Editing an antibody Fv against a DUF1311 domain-containing protein

A glutamine on a helix of the target, a DUF1311 domain-containing protein, stood out in the starting complex, where the light chain hydrogen-bonded to it through both backbone and side chain. All structures and outcomes here came from computational prediction, not measurement, and real binding may differ.

Target sequence: MRAYILTIALALSTSSSFAVSTCDSMPTKNQRMDCWSNLIGDYQREAEEYAFAVQESKKVPANVKHAVEEKHQAISNDANARCRKDELGYPENTCYIQQIQMFKDFTYKQTSKFGVPDKRLN

Starting Fv: VH: EVQLVESGGGLVKPGGSLRLSCAASGFTFYLYDMSWVRQTPEKRLEWVATISRGGTDTYFPDSVQGRFTISRDNAKNSLYLQMNSLRAEDTAVYYCARISSFFFLGGFDSWGQGTTVTVSS VL: DIVMTQTPLSLSVTPGQPASISCKSSQSLLSSNGRTYLNWYLQKPGQSPQLLIYLASRRFSGVPDRFSGSGSGTDFTLKISRVEAEDVGVYYCLQSLNGPPTFGGGTKVEIK

In silico complex, binder last:
Amino acid sequence: MRAYILTIALALSTSSSFAVSTCDSMPTKNQRMDCWSNLIGDYQREAEEYAFAVQESKKVPANVKHAVEEKHQAISNDANARCRKDELGYPENTCYIQQIQMFKDFTYKQTSKFGVPDKRLN
Amino acid sequence: EVQLVESGGGLVKPGGSLRLSCAASGFTFYLYDMSWVRQTPEKRLEWVATISRGGTDTYFPDSVQGRFTISRDNAKNSLYLQMNSLRAEDTAVYYCARISSFFFLGGFDSWGQGTTVTVSS
Amino acid sequence: DIVMTQTPLSLSVTPGQPASISCKSSQSLLSSNGRTYLNWYLQKPGQSPQLLIYLASRRFSGVPDRFSGSGSGTDFTLKISRVEAEDVGVYYCLQSLNGPPTFGGGTKVEIK
Repeated sequence: MRAYILTIALALSTSSSFAVSTCDSMPTKNQRMDCWSNLIGDYQREAEEYAFAVQESKKVPANVKHAVEEKHQAISNDANARCRKDELGYPENTCYIQQIQMFKDFTYKQTSKFGVPDKRLN
Repeated sequence: EVQLVESGGGLVKPGGSLRLSCAASGFTFYLYDMSWVRQTPEKRLEWVATISRGGTDTYFPDSVQGRFTISRDNAKNSLYLQMNSLRAEDTAVYYCARISSFFFLGGFDSWGQGTTVTVSS
Repeated sequence: DIVMTQTPLSLSVTPGQPASISCKSSQSLLSSNGRTYLNWYLQKPGQSPQLLIYLASRRFSGVPDRFSGSGSGTDFTLKISRVEAEDVGVYYCLQSLNGPPTFGGGTKVEIK
């Protein structure tokens, strides 16, 4: 999408750090929570698609499929165990996104040699 | 550990009202769609209500539409079911249930212990 | 609404023997996105339901590998390769593809 360097220069996010700052700039607590929920939801859907691509592969061994599935299911518990807590006692949102990205990295490392397309960027 | 703890059940006469509460802990509550599911005395499971993570979308089966409302307070990690115009057939154990996603994986991946509602004259 | 029919209504199993439970839906549970929205739950005596299998064949976290789900379209099977005493309870299937999510009527599993 070549939309548009001029549009970006006017006020658009150009990185994950800028997108994160955009959610935190929302005027009300509920708006900030909704912004984060939608953003993390997008990352969760990407992780689900990657996990699904692994399960559909005819080349990935069963033990590798199992390891990816277990790691995918563990993301929420891993975030709860590893992340600093926000004021409500929940994992900080940026750290939660990092746990999702770590799952994608794990999945790439385990499955790329079996020809599963790299979905870390989708 | 995901924990869901329901409260507010009890005995009520037909036409009465009850408000159920569910306290959530061990997960980031506002990232999850939430549901109420009930189990009849005959042990049949029946979906009762769903609310989106942001609280903006709510869904009900025809059997409770217009009588029940679902709400949440994400700052208090709490889910609610307001039940009005109760009928004998609403007698059940009511479970609070967490959904992995509204459209994608579907289903209920964590359940509370339940709270009993008895509607009897 | 999608009707979910479970068979048998109950079964009595000698410990260590296999068990098989059938669930049939009145419509295909295969989504256009390639996923099959069929879950299995176990409700042990005195407990709430717990998720065993999602997307027809995937084991939920902590579920022993003696549990397996299979099937597609409208016909689904839950298998327990070697039934243990802790597997006693009522098993339910759930569809979450279309309309209200709907459960099967349940299959009670007992040890004889």

Binder residues are marked VH or VL, and residues without a chain label belong to the target, such as that glutamine, Gln73. Numbering is sequential along each chain and follows no antibody scheme.

1. The first variant combined VH Phe102Ile/VL Arg59Tyr. The phenylalanine, in CDR-H3, had no consistent partner, while the arginine, in CDR-L2, hydrogen-bonded to Gln73 through its backbone. Compared with the starting design, predicted binding was judged better, and both edits were carried forward. VH Ile102 rested against His72, and VL Tyr59 kept the backbone bond. Elsewhere, the VH Gly26 backbone bonded to Asn80 and VL Phe60 met Gln73. A smaller, branched hydrophobe may have fitted the helix more easily than the ring, although neither edit was tested alone.

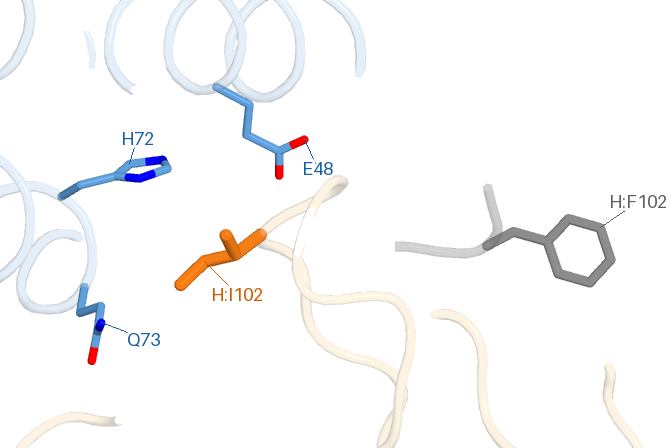
VH Phe102Ile near Glu48, His72 and Gln73, with the old binder laid onto the new pose, the old side chain gray, the new one orange and target residues blue. Each close-up shows one of several predicted models, with close polar atoms joined by dashes; a bond that most other predictions lack is treated as absent in the text.

2. In VH Phe103Gln/VL Arg58Lys, the CDR-H3 phenylalanine being replaced only grazed Arg45, and the CDR-L2 arginine lay against Gln55. Modelling suggested that the pair greatly loosened binding relative to the best design so far, and it was dropped. The variant could not be placed reliably on the target. The ring may have supported the shape of CDR-H3, or lysine may have been a poor substitute for the broad guanidinium group, but the two effects could not be separated.

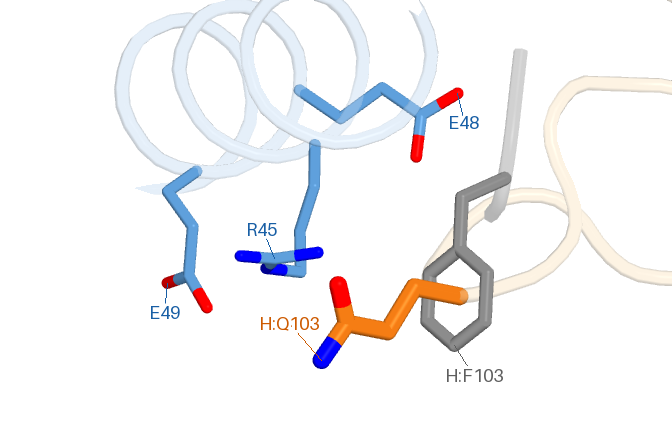
VH Phe103Gln with target residues Arg45, Glu48 and Glu49.

3. VL Ser61Asn changed a CDR-L2 serine that touched Gln73 and hydrogen-bonded to it through the backbone. Predicted binding was improved, and the edit joined the best design so far. Asparagine retained those contacts, leaned on Glu70 and bonded to the Glu70 backbone. Its longer amide probably reached a main-chain group that the serine hydroxyl could not. The wider interface also adjusted: among other changes, VL Arg35 gained a salt bridge with Glu48 and VL Tyr54 settled against Gln73, while the bond from VH Gly26 to Asn80 disappeared.

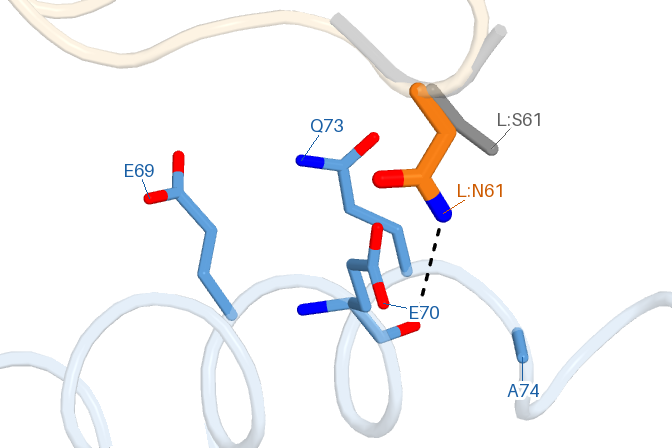
VL Ser61Asn with target residues Glu69, Glu70, Gln73 and Ala74.

4. VL Arg58Ser shortened the CDR-L2 arginine, which by then lay against Gln55 and Glu69. The calculation suggested essentially unchanged binding, and the edit was not adopted. Serine made no lasting contact with the target, while the VH Gly26 backbone regained its bond to Asn80. Either the arginine contributed little in this setting or the recovered bond offset its loss.

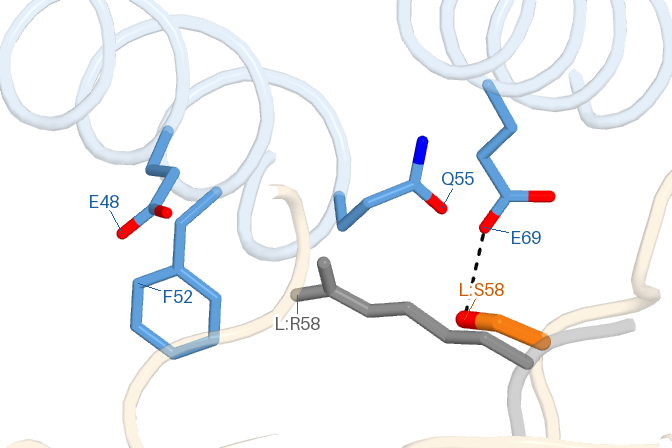
VL Arg58Ser with target residues Glu48, Phe52, Gln55 and Glu69.

5. VL Asn61Tyr put an aromatic ring in place of the amide that engaged Glu70 and Gln73. Compared with the best design so far, it was predicted to reduce affinity, so asparagine stayed. Tyrosine held on to Gln73 but lost Glu70, and the binder shifted on the target. VH Tyr32 also lost its hydrogen bond to Ser76, and VL Arg58 parted from Glu69. The ring was probably too bulky to reproduce the amide's approach to the helix backbone.

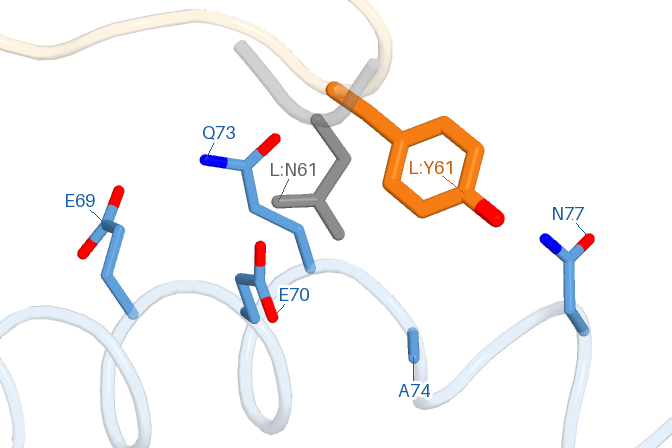
VL Asn61Tyr with target residues Glu69, Glu70, Gln73, Ala74 and Asn77.

6. VH Thr28Pro/VL Asn61His altered a CDR-H1 threonine that sat against Tyr90 and Pro91 in a target loop, along with the asparagine that held Glu70 and Gln73. The prediction: a far worse binder, and neither edit was kept. Proline touched only Tyr90, and histidine only Gln73. The bond from VH Tyr32 to Ser76 and the packing of VL Tyr54 against Gln73 also went. A ring at VL position 61 had again failed to engage Glu70, though proline's restriction of the CDR-H1 backbone may have added to the damage.

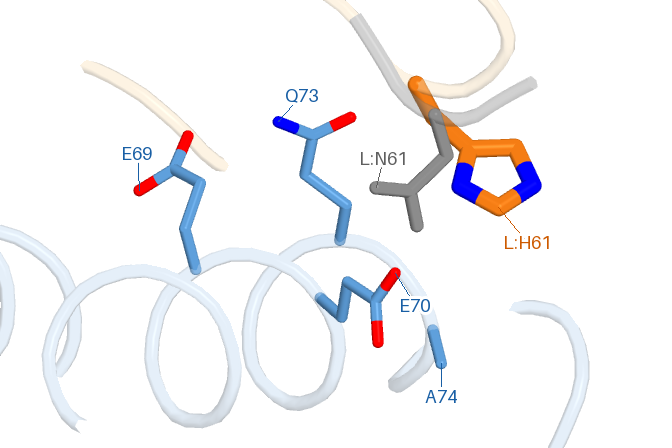
VL Asn61His with target residues Glu69, Glu70, Gln73 and Ala74.

7. VL Ser96Asp introduced a negative charge at a CDR-L3 serine with no regular partner on the target. Set against the best design so far, its computed binding was judged worse, and serine remained. Aspartate found no partner either, so the contacts did not explain the result.

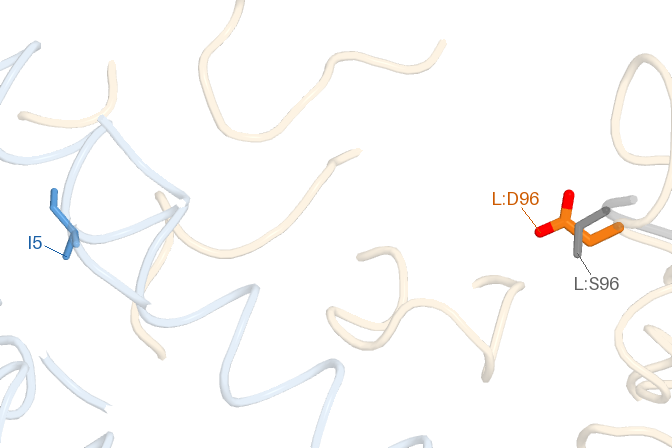
VL Ser96Asp with target residue Ile5.

8. VH Leu31Asp replaced a CDR-H1 leucine nestled among Ser37, Ile40 and Tyr96. The model suggested much looser binding than for the best design so far, and the edit was discarded. No trustworthy arrangement of the complex emerged. Ile40 and the Tyr96 ring offered a largely nonpolar surface, where a carboxylate would probably have paid to shed its water while giving up the leucine's hydrophobic contact.

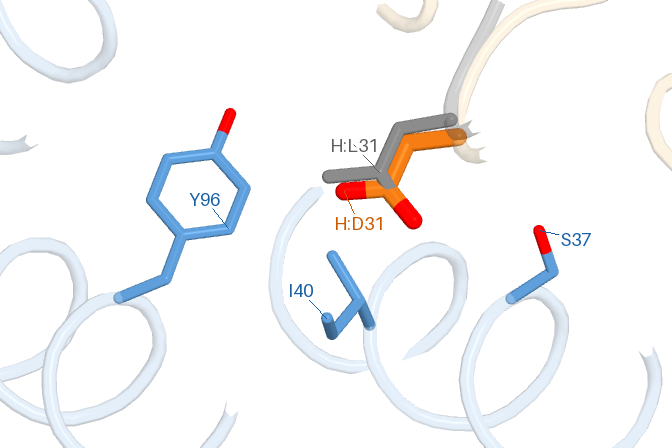
VH Leu31Asp with target residues Ser37, Ile40 and Tyr96.

9. VH Tyr32Arg changed the neighbouring CDR-H1 residue, which hydrogen-bonded to Ser76. Modelled binding was severely impaired, and the tyrosine stayed. The binder's position was too uncertain to assign new contacts. Arginine can also form hydrogen bonds, so the trouble may have lain in putting a long, flexible, positively charged chain where a ring had fitted.

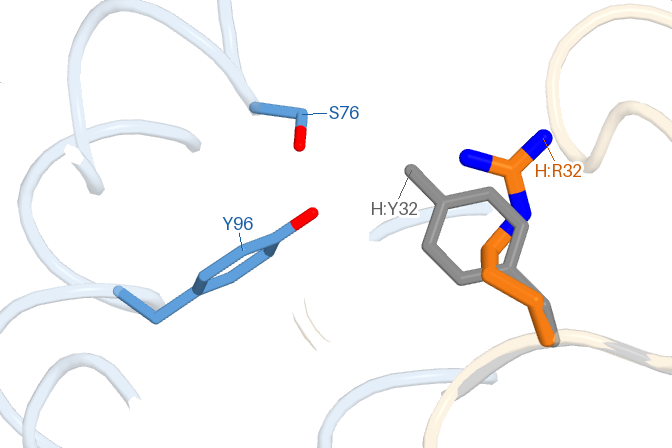
VH Tyr32Arg with target residues Ser76 and Tyr96.

10. VH Arg53Tyr exchanged a CDR-H2 arginine that hydrogen-bonded to Gln44 and to the backbone of Ser37. The calculation pointed to far poorer binding, and the edit was rejected. This variant also lacked a dependable pose. Arginine's reach and spread of donor groups plausibly let it bridge residues two helical turns apart, which would be difficult for a rigid ring with a lone hydroxyl.

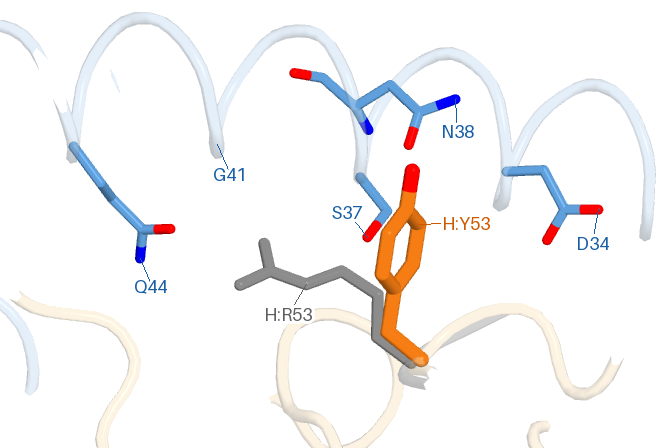
VH Arg53Tyr, with the variant laid onto the earlier design's pose, near Asp34, Ser37, Asn38, Gly41 and Gln44.

11. VL Gly99Trp added a large side chain at a CDR-L3 glycine that then had no persistent contact with the target. It was predicted to leave affinity about level with the best design so far and was not carried forward. Tryptophan likewise formed no stable contact, suggesting that there was room for the indole but little for it to grip.

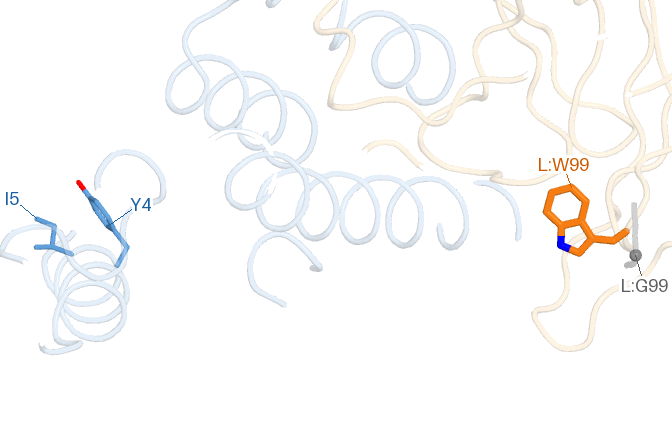
VL Gly99Trp with target residues Tyr4 and Ile5.

12. VH Thr28Leu/VL Tyr54Trp enlarged two residues. The threonine lay against Tyr90 and Pro91, while the framework tyrosine hydrogen-bonded to Glu69 and Gln73 and also pressed against the latter. The computed verdict: a much worse binder, so both edits were dropped. The complex could not be modelled with confidence. Tryptophan lacks the hydroxyl that probably made those bonds, and leucine may have crowded the target loop, but either edit could have been responsible.

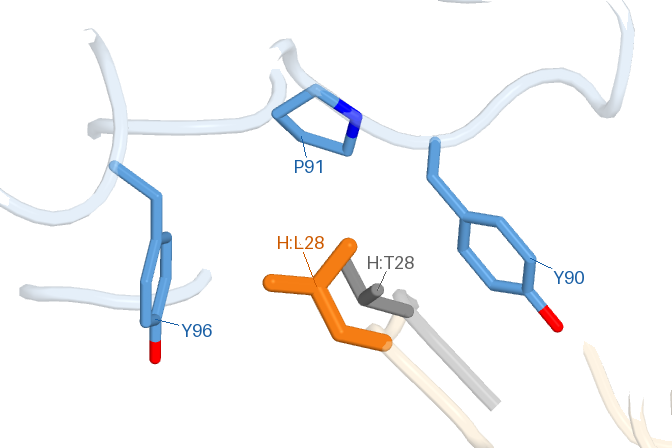
VH Thr28Leu with target residues Tyr90, Pro91 and Tyr96.

13. VH Ser101Asp changed a CDR-H3 serine that just brushed Gln44. Weighed against the best design so far, its predicted binding was judged better, and the edit was kept. Aspartate made only glancing contact with Gln44, Ser76 and Tyr96, while the adjacent VH Ile102 gained packing against Gln73. All three target side chains near the aspartate can donate hydrogen bonds, which may have suited a carboxylate and helped seat the loop, though such light contacts were only a partial explanation.

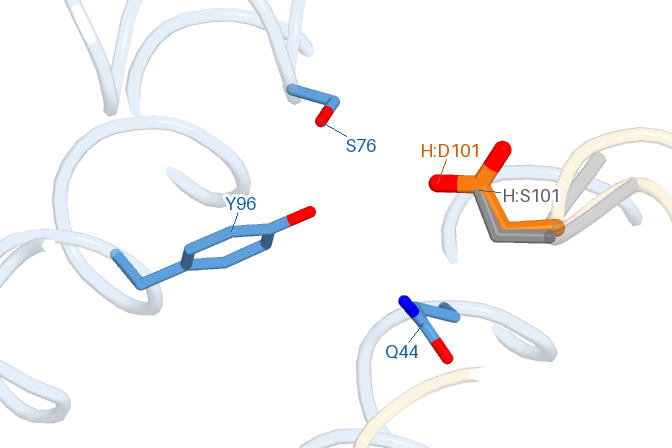
VH Ser101Asp with target residues Gln44, Ser76 and Tyr96.

14. VL Arg58Ser came up again, this time with VH Asp101 present and the arginine resting against Gln55. The modelled complex suggested looser binding than for the best design so far, and arginine was retained. Serine again had no lasting partner, and VH Phe104 lost its contact with Gln44. No compensating bond appeared as it had in variant 4, which may be why the same edit fared differently in the two backgrounds.

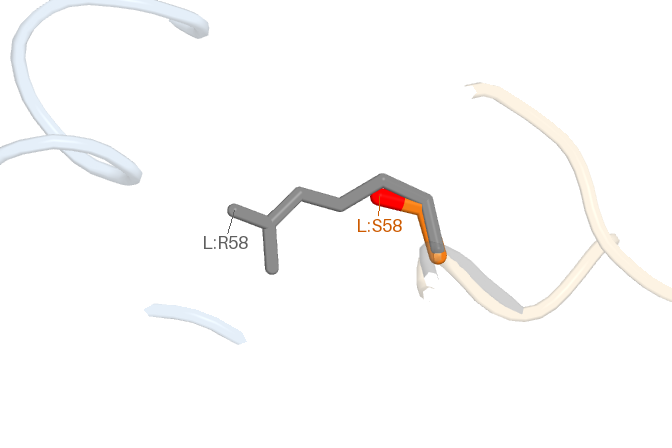
VL Arg58Ser, with the old binder laid onto the new pose and no target residue near enough to be drawn.

15. VH Tyr32His/VL Gly34Glu replaced the CDR-H1 tyrosine bonded to Ser76 and a CDR-L1 glycine that skimmed Phe52. Predicted binding was improved, and both edits were adopted. Histidine made no consistent contact, whereas glutamate lay against Phe52, presumably through its methylene groups. VH Asp101 gained a hydrogen bond to Gln44, and the VL Tyr59 backbone gained one to Glu69. Neither edit could be credited alone. Still, the Ser76 bond was expendable here, which suggested that arginine's shape or charge had been the larger problem in variant 9.

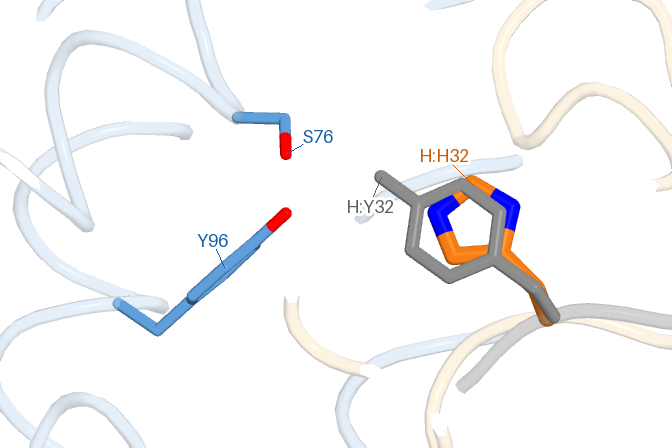
VH Tyr32His with target residues Ser76 and Tyr96.

16. VL Gly99Phe revisited the CDR-L3 glycine, which by then shared a backbone-to-backbone hydrogen bond with Arg2. The calculation suggested roughly unchanged binding, and glycine stayed. Phenylalanine lost the bond and found no regular contact in exchange. Together with the tryptophan result, this implied that the position's contact with the target's N-terminus mattered little.

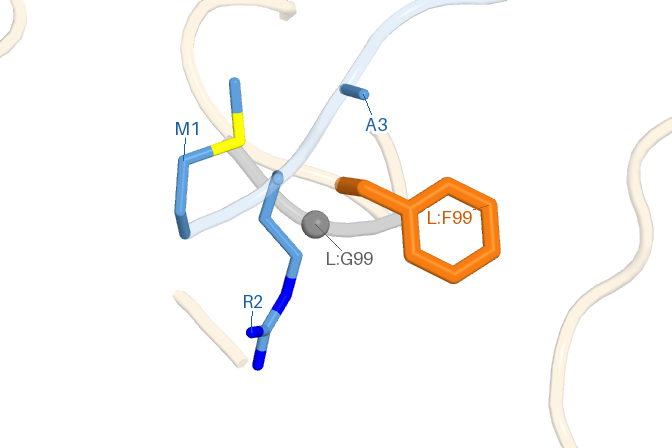
VL Gly99Phe with target residues Met1, Arg2 and Ala3.

The best design overall was variant 15, which was predicted to bind far better than the start and had a confidently modelled interface. It carried VH Tyr32His/Ser101Asp/Phe102Ile and VL Gly34Glu/Arg59Tyr/Ser61Asn.

Final Fv: VH: EVQLVESGGGLVKPGGSLRLSCAASGFTFYLHDMSWVRQTPEKRLEWVATISRGGTDTYFPDSVQGRFTISRDNAKNSLYLQMNSLRAEDTAVYYCARISDIFFLGGFDSWGQGTTVTVSS VL: DIVMTQTPLSLSVTPGQPASISCKSSQSLLSSNERTYLNWYLQKPGQSPQLLIYLASRYFNGVPDRFSGSGSGTDFTLKISRVEAEDVGVYYCLQSLNGPPTFGGGTKVEIK

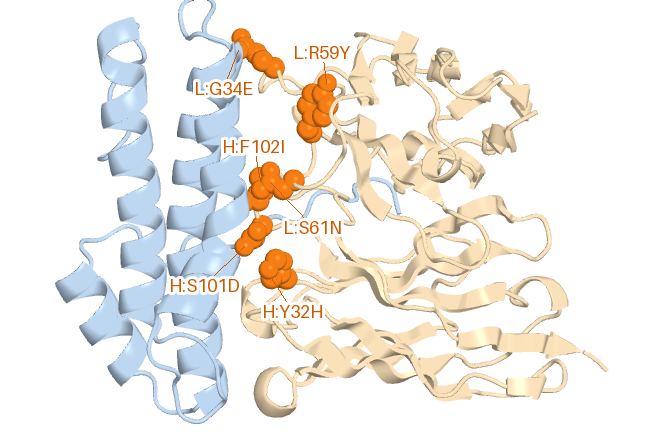
The whole final complex, with the target pale blue, the binder pale orange and the side chains that differ from the start shown as orange spheres.

Along the helix bearing Glu69, Glu70 and Gln73, the predictions favored well-placed hydrogen bonds, supplied by VL Tyr54, the backbone of VL Tyr59 and the compact amide of VL Asn61. Around Phe52 and its acidic neighbours, the favored design used long side chains. VL Arg35 paired with Glu48 and Glu49, VL Arg58 paired with Glu56 while touching Gln55, and VL Glu34 lay against the Phe52 ring.

On the heavy chain, the predictions favored a hydrophobe such as VH Leu31 against Ile40 and Tyr96, a long donor such as VH Arg53 between Ser37 and Gln44, and a short acceptor such as VH Asp101 beside Gln44. VH Ile102 on His72, VH Thr28 on Tyr90 and Pro91, and VH His32 also belonged to the favored design, though support for those particular residues came from paired edits.

The predictions argued against aspartate at VH 31 or VL 96, arginine at VH 32, tyrosine at VH 53, rings at VL 61 and trimming VL Arg58 to serine once VH Asp101 was present. Replacing VH Thr28, VH Phe103 or VL Tyr54 looked risky, although each was changed only alongside another edit. Aromatic bulk at VL 99 brought no predicted benefit.